The target was a bacterial GIY-YIG domain-containing protein: MAATCTWTGKSGLEYQYAIAKLPSSFTPGKGNYVYAKPGSPGKWIPVYIGEGELNDRADTSKHQQGVCIEERGATHFHWHARNGASRDDRRTEEQDLLGNYTNAYFPQGCNR

The starting binder was this nanobody (VHH), numbered sequentially: EVQLVESGGGLVQAGGSLRLSCVASGITLRSRLLAWYRQPPGNERDWVATILDDRIKYADSVKGRFTVSRDNAKNTLYLQMNSLEPEDTATYYCWDFLYKIWGQGTLVTVSS

Predicted complex (target, then binder):
């Protein structure tokens, strides 16, 4: 049912993410996520890369960078459920992705 | 205090082999996302290889010649380098993606 895509870290490791069109409802749970908008066919442009409680993070009204995320035109929420992973594990994946997708940082994206 | 210390570099003829070590203190290397990088003289640091548990990725330029391993009992990351070429001449560094720390590096010089 859920479509997926691959995000590649600076490490060279690949991570498979589920794709949800915004707005979308989420089950409570911790994970890694990317707010994204379409790029060339089959490709995504990251607007924000993060980790945390997915049902909260997918709600831009609750997100610390929610105004920026909306202004940058994110249309989708890519997510990777990480129940059972430590926060350090989720932060590691987050930092790995941020290292490879510098356009997720301001001004092109919303990461600071 | 977290530290990474590389060793095992030296002068070797083309076609030869070396094994580099990266010993960690202040953190346990078990289950961490780690990499080897190298900096050729006068150039930027280049990614060489990454390890997370049993997932290992290599740069195309070293595939089949370099092998990464980890000895958790010794808290040490290894890089076995075979079939060395002059283009492998560089200072080699280990890297932790979460704490974003480098070691001091170990120089490898490959002579013709």
């Amino acid at each position: 049912m859920a479509a997926t895509c691959t995000w590649t870290g600076k490490s060279g490791l690949e991570y498979q993410y589920a794709i949800a069109k915004l707005p979308s409802s989420f089950t409570p749970g911790k994970g890694n996520y990317v707010y994204a908008k379409p790029g060339s066919p089959g490709k995504w442009i990251p607007v924000y890369i993060g980790e945390g409680e997915l049902n909260d993070r997918a709600d831009t009204s609750k997100h610390q960078q929610g105004v920026c995320i909306e202004e940058r035109g994110a249309t989708h929420f890519h997510w990777h459920a990480r129940n059972g992973a430590s926060r350090d594990d989720r932060r590691t994946e987050e930092q790995d992705l941020l290292g490879n997708y510098t356009n997720a940082y301001f001004p092109q994206g919303c990461n600071r | 205090e977290v530290q990474l210390v590389e060793s095992g570099g030296g002068l070797v003829q083309a076609g030869g082999s070396l094994r580099l070590s990266c010993v960690a203190s202040g953190i346990t290397l078990r289950s961490r996302l780690l990499a080897w990088y190298r900096q050729p003289p006068g150039n930027e640091r280049d990614w060489v290889a990454t390890i997370l548990d049993d997932r290992i990725k290599y740069a195309d330029s070293v595939k089949g010649r370099f092998t990464v391993s980890r000895d958790n009992a010794k808290n040490t990351l290894y890089l076995q380098m075979n079939s060395l070429e002059p283009e492998d001449t560089a200072t080699y560094y280990c890297w932790d993606f979460l704490y974003k720390i480098w070691g001091q590096g170990t120089l490898v010089t490959v002579s013709s």

All the structures and binding effects here came from computation rather than measurement.

Round 1 changed the binder's K to N at position 100, in CDR3. The variant's predicted affinity for the target decreased. The edit removed a positive charge, but neither version could be placed reliably on the target, so no contact explained the drop. The starting design remained the incumbent, the best design so far.

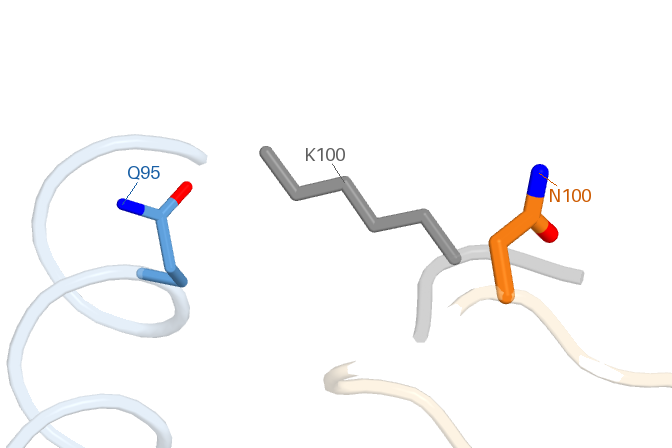
K to N at position 100 is shown with target Q95, with the old side chain in gray, the new one in orange and the target in blue. Dashes in these pictures mark polar contacts in a single prediction; the discussion ignores those that don't recur across predictions.

Round 2 combined S to N at position 31, in CDR1, with L to Y at position 52, in CDR2. The computed affinity roughly equalled the incumbent's. The binding mode stayed uncertain despite the added aromatic ring, and neither edit was kept.

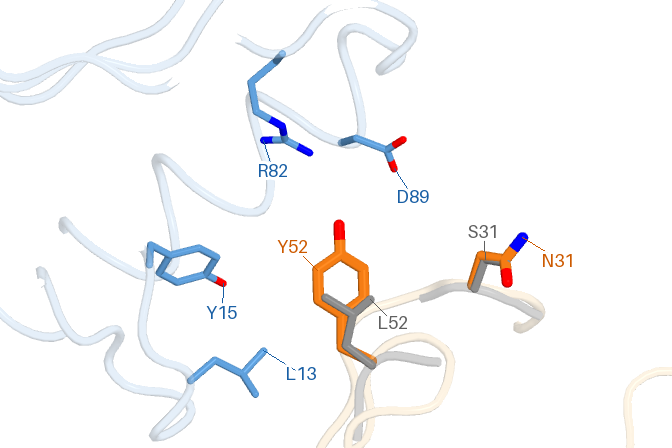
S to N at position 31 and L to Y at position 52 are shown with target L13, Y15, R82 and D89.

Round 3 made two CDR3 edits, F to L at position 97 and K to S at position 100. Computationally, this binder bound less favorably than the incumbent. It gave up a ring and a charge, and there was no trustworthy pose to suggest which mattered. Both edits were dropped.

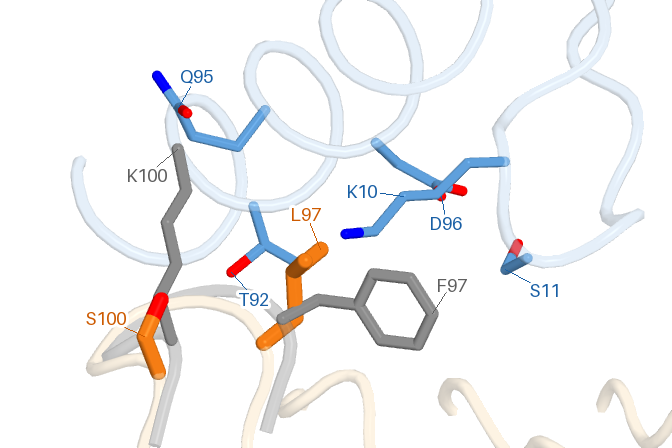
F to L at position 97 and K to S at position 100 appear with target K10, S11, T92, Q95 and D96.

Round 4 paired L to A at position 33, in CDR1, with L to M at position 98, in CDR3. The pair was predicted to reduce affinity and was discarded. One leucine became much shorter and the other more flexible, but their contacts remained unresolved.

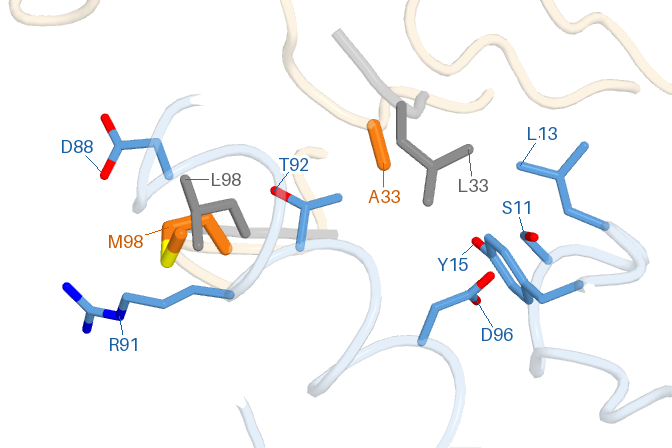
L to A at position 33 and L to M at position 98 appear with target residues including L13, D88, R91 and T92.

Round 5 tried L to A at position 33 alone. Modelled affinity decreased, and the incumbent stayed. Trimming this leucine was therefore unfavorable by itself in the starting background, although no dependable structure showed why.

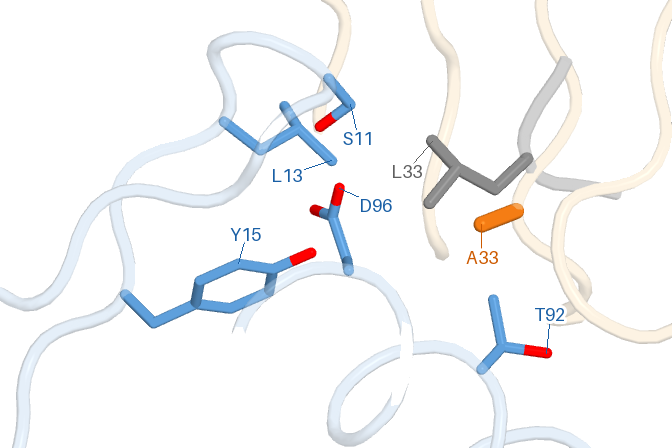
L to A at position 33 is shown with target S11, L13, Y15, T92 and D96.

Round 6 changed K to H at position 57, in CDR2. The expected affinity trailed the incumbent's, so the lysine stayed. Histidine has less reach and is usually uncharged, but with neither binder convincingly docked, the loss could not be tied to a contact.

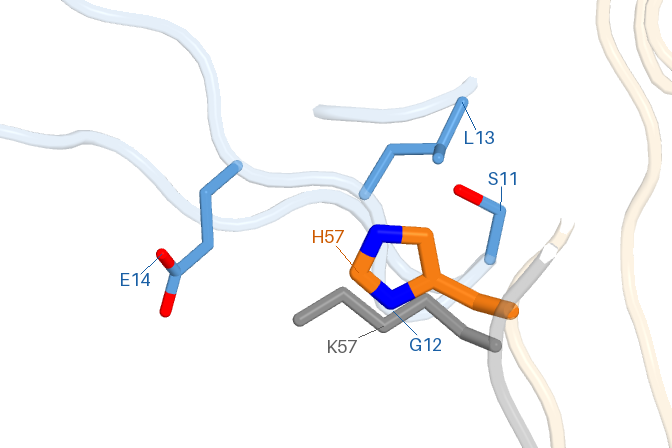
K to H at position 57 is shown with target S11, G12, L13 and E14.

Round 7 combined K to Y at position 57 with F to K at position 97. In the prediction, this binder bound less well than the incumbent. In effect, a charge and an aromatic ring traded places between CDR2 and CDR3. No clear interface emerged, and neither edit was retained.

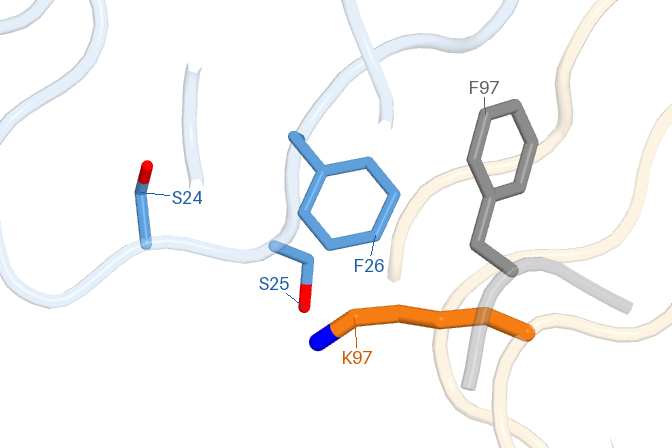
F to K at position 97 appears with target S24, S25 and F26, with the old binder laid onto the new pose.

Round 8 changed Y to L at position 99, in CDR3. This was predicted to lower affinity, and the incumbent held. Leucine kept some hydrophobic bulk while losing the ring and hydroxyl, but the poses were too uncertain to explain the cost.

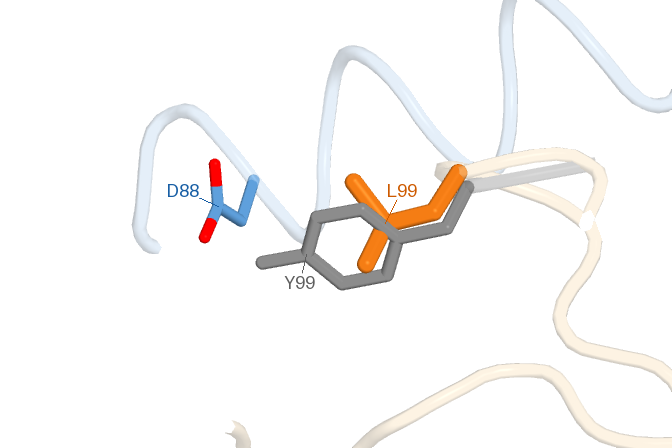
Y to L at position 99 is shown with target D88.

Round 9 changed L to V at position 52. The variant's computed affinity fell, and it was set aside. The shorter, beta-branched side chain left the binder still without a well-defined site on the target.

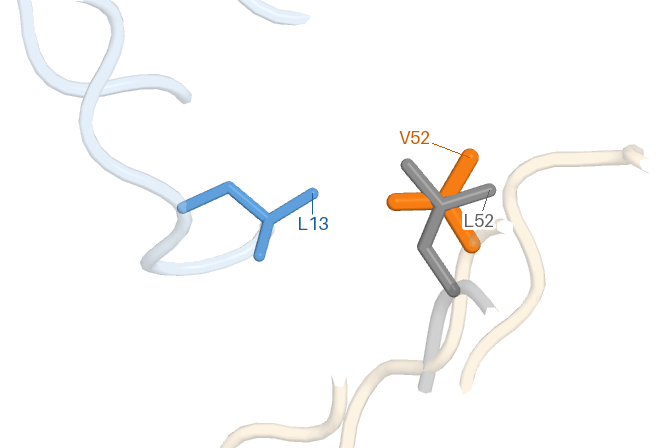
L to V at position 52 is shown with target L13.

Round 10 paired L to F at position 33 with L to S at position 52. The predicted affinity fell short of the incumbent's. CDR1 gained bulk while CDR2 gained a small polar residue, with no reliable contacts to separate the effects. Neither edit went forward.

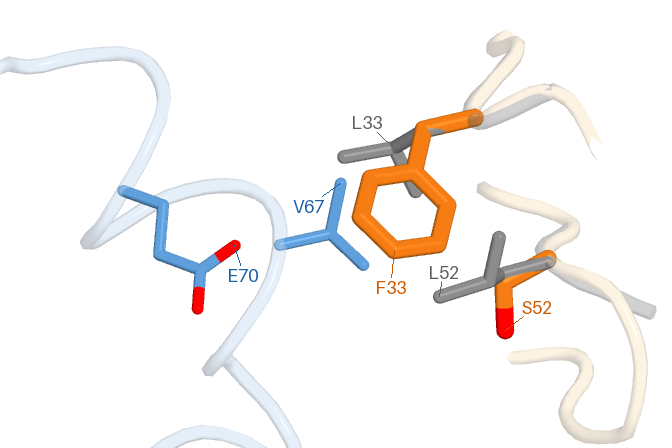
L to F at position 33 and L to S at position 52 appear with target V67 and E70, with the old binder laid onto the new pose.

Round 11 combined L to Y at position 52 with F to N at position 97. As modelled, binding was less favorable than the incumbent's, and both edits were dropped. The pose was again unresolved. The same tyrosine had been in a roughly neutral pair in round 2, which cast suspicion on N97 without isolating it.

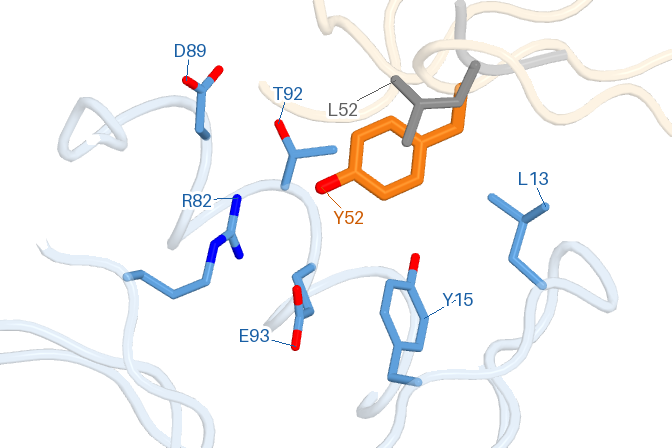
L to Y at position 52 is shown with target L13, Y15, R82, D89, T92 and E93.

Round 12 changed L to W at position 52. This was predicted to enhance affinity greatly, and the variant became the incumbent. Where the leucine version had no settled pose, binder W52 lay against target L13 and Y15 on a strand and target D89 and T92 on a helix.

The broad indole plausibly bridged those two elements and anchored the binder. That reading fitted the other residues tried here: leucine, valine and serine offer less surface, and even tyrosine has only a single ring. Serine and tyrosine, however, had been tested only alongside other edits.

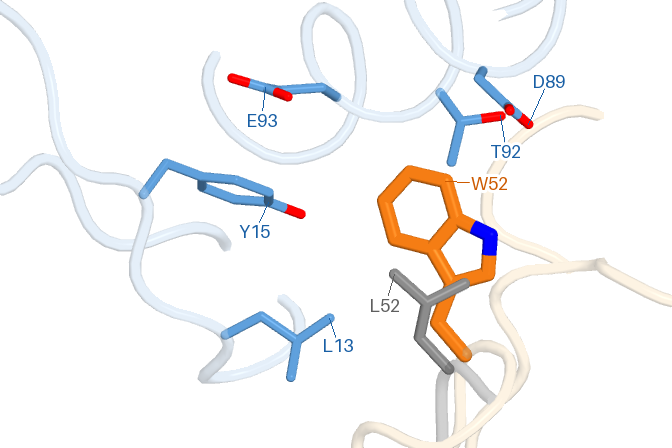
L to W at position 52 is shown with target L13, Y15, D89, T92 and E93.

Round 13 added K to H at position 57 and F to W at position 97. Predicted affinity decreased sharply, and the incumbent stayed. Binder K57 had rested against target G12 and hydrogen-bonded to its backbone, while binder F97 had touched target K10 and S11. After the edits, the binder could no longer be placed with confidence. Histidine may have been too short for that hydrogen bond, or tryptophan too bulky at position 97.

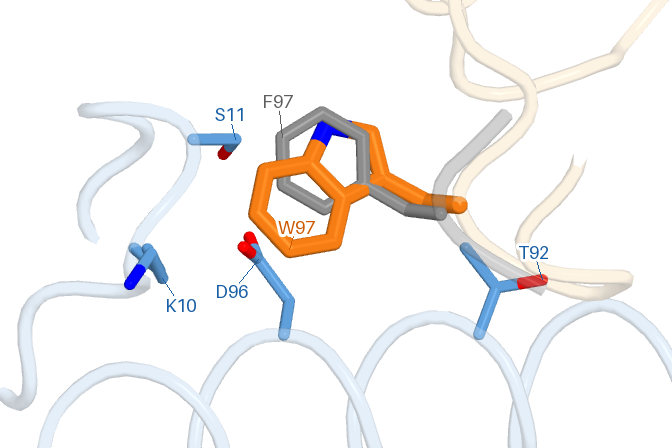
F to W at position 97 is shown with target K10, S11, T92 and D96.

Round 14 paired L to I at position 29, in CDR1, with W to L at position 52. The computed affinity trailed the incumbent's by a wide margin, so neither was kept. Binder L29 had made no consistent target contact, whereas W52 had spanned the strand and helix, and the variant lost its defined pose. Given round 12, removing the indole was the likely cause.

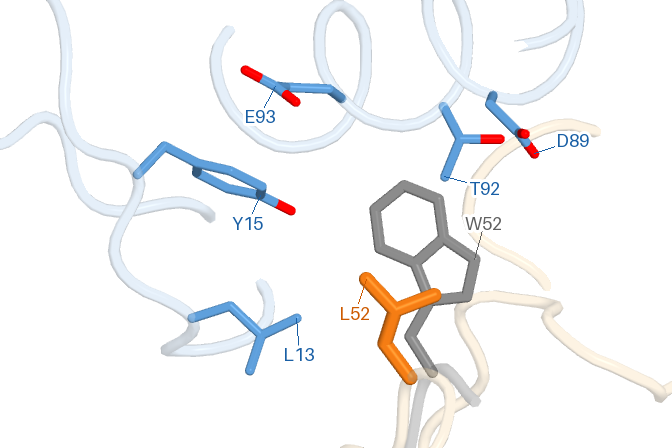
W to L at position 52 is shown with target L13, Y15, D89, T92 and E93.

Round 15 combined F to V at position 97 with Y to L at position 99. Computationally, this binder bound more favorably than the incumbent and replaced it. Binder F97 had leaned on target loop residues K10 and S11, while V97 met target Q95 and D96 on the helix. Position 99 had no persistent contact before or after. Elsewhere, binder L33 picked up target L13, and binder W47 picked up target G12.

The compact valine may have let the binder settle more snugly, but neither edit was tested alone in this background. Notably, the edit at position 99 had been unfavorable by itself in round 8.

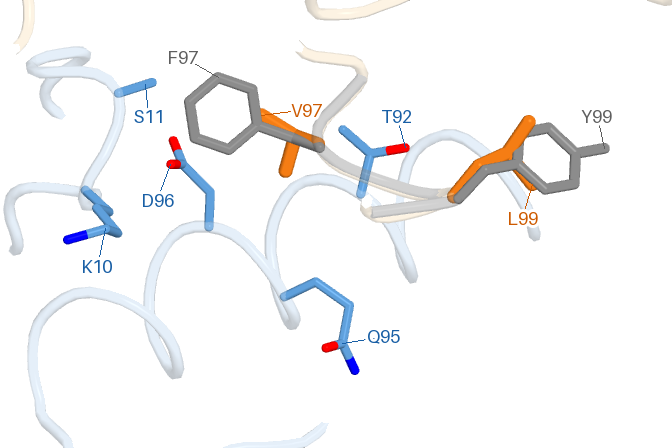
F to V at position 97 and Y to L at position 99 appear with target K10, S11, T92, Q95 and D96.

Round 16 paired R to S at position 30, in CDR1, with W to L at position 52. The pair was predicted to reduce affinity severely and was discarded. Binder R30 had not engaged the target consistently, while W52 had covered target L13, Y15, D89 and T92. The pose became uncertain again, suggesting that the revised CDR3 could not make up for the missing tryptophan.

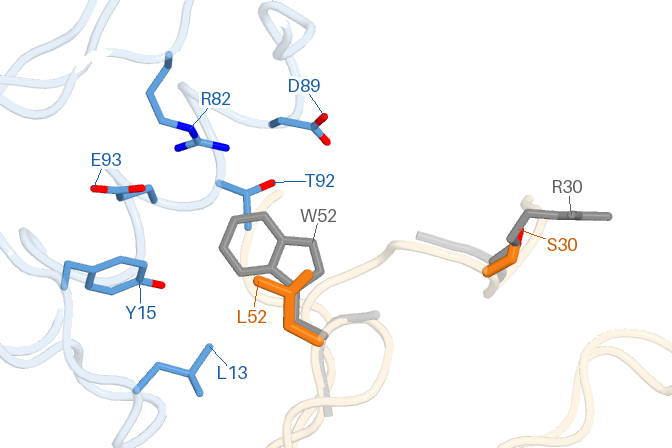
R to S at position 30 and W to L at position 52 appear with target residues including L13, Y15, D89 and T92.

Round 17 combined L to A at position 33 with K to N at position 100. The variant's predicted affinity increased, and it became the incumbent. Binder L33 had contacted target S11, L13, T92 and D96, whereas A33 only grazed T92. Binder K100 had hydrogen-bonded to target Q95, whereas N100 had no lasting partner. Meanwhile, binder W95 gained contact with target K10 and S11, and binder V97 exchanged target Q95 for T92.

The edited residues both lost contacts, so their own interactions did not explain the gain. Shortening them perhaps allowed W95 and V97 to seat better. Each edit had been unfavorable alone in the starting design, so their value apparently depended on the intervening edits, on each other, or both.

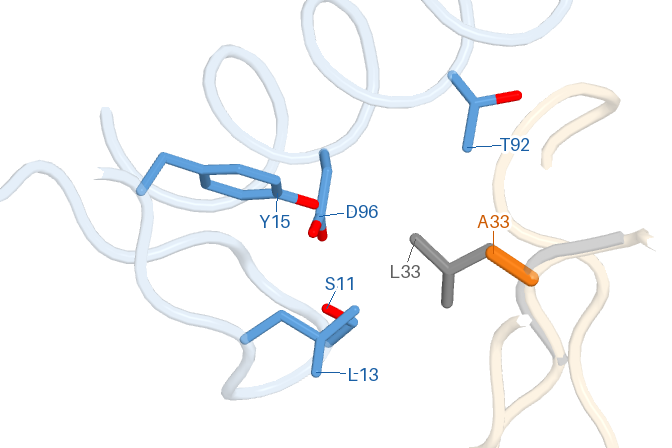
L to A at position 33 is shown with target S11, L13, Y15, T92 and D96.

The round 17 design was the best overall and was predicted to bind far better than the start. It carried L to A at position 33, L to W at position 52, F to V at position 97, Y to L at position 99 and K to N at position 100: EVQLVESGGGLVQAGGSLRLSCVASGITLRSRALAWYRQPPGNERDWVATIWDDRIKYADSVKGRFTVSRDNAKNTLYLQMNSLEPEDTATYYCWDVLLNIWGQGTLVTVSS

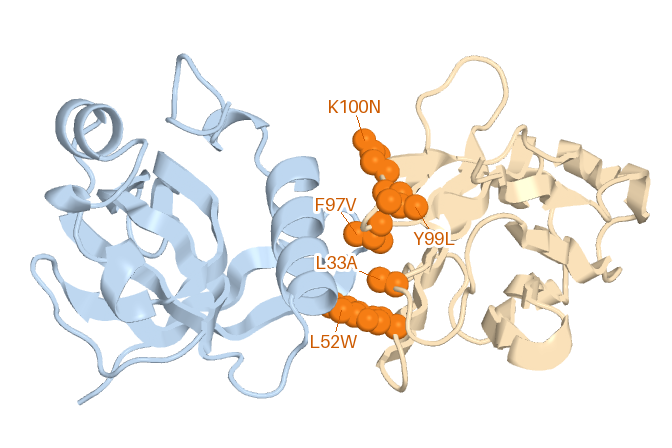
The whole final complex is shown with the target in pale blue, the binder in pale orange and the side chains that differ from the start as orange spheres.

Above all, the predictions favored a large aromatic at binder position 52, specifically tryptophan, lying across target L13, Y15, D89 and T92. Along the helix, the preferred design used aliphatic side chains, with binder V97 against target T92 and D96, and binder L98 against target D88, R91 and T92.

The target stretch from K10 to E14 was held by side chains able to hydrogen-bond to its backbone. Binder Y37 bonded to target K10, binder W47 and T50 to target S11, binder K57 to target G12, and binder R55 to target E14. K57 also formed a salt bridge with target E14, which argued for a long, positive side chain there. Binder W95 and W102 added aromatic packing on target K10. Of these residues only K57 was ever edited, so the case for the others rested on the modelled structure.

The predictions weighed against smaller residues at binder position 52 and against the variants that replaced K57, including the one that also enlarged position 97. They favored short side chains at positions 33 and 100 only as a pair, once W52, V97 and L99 were in place.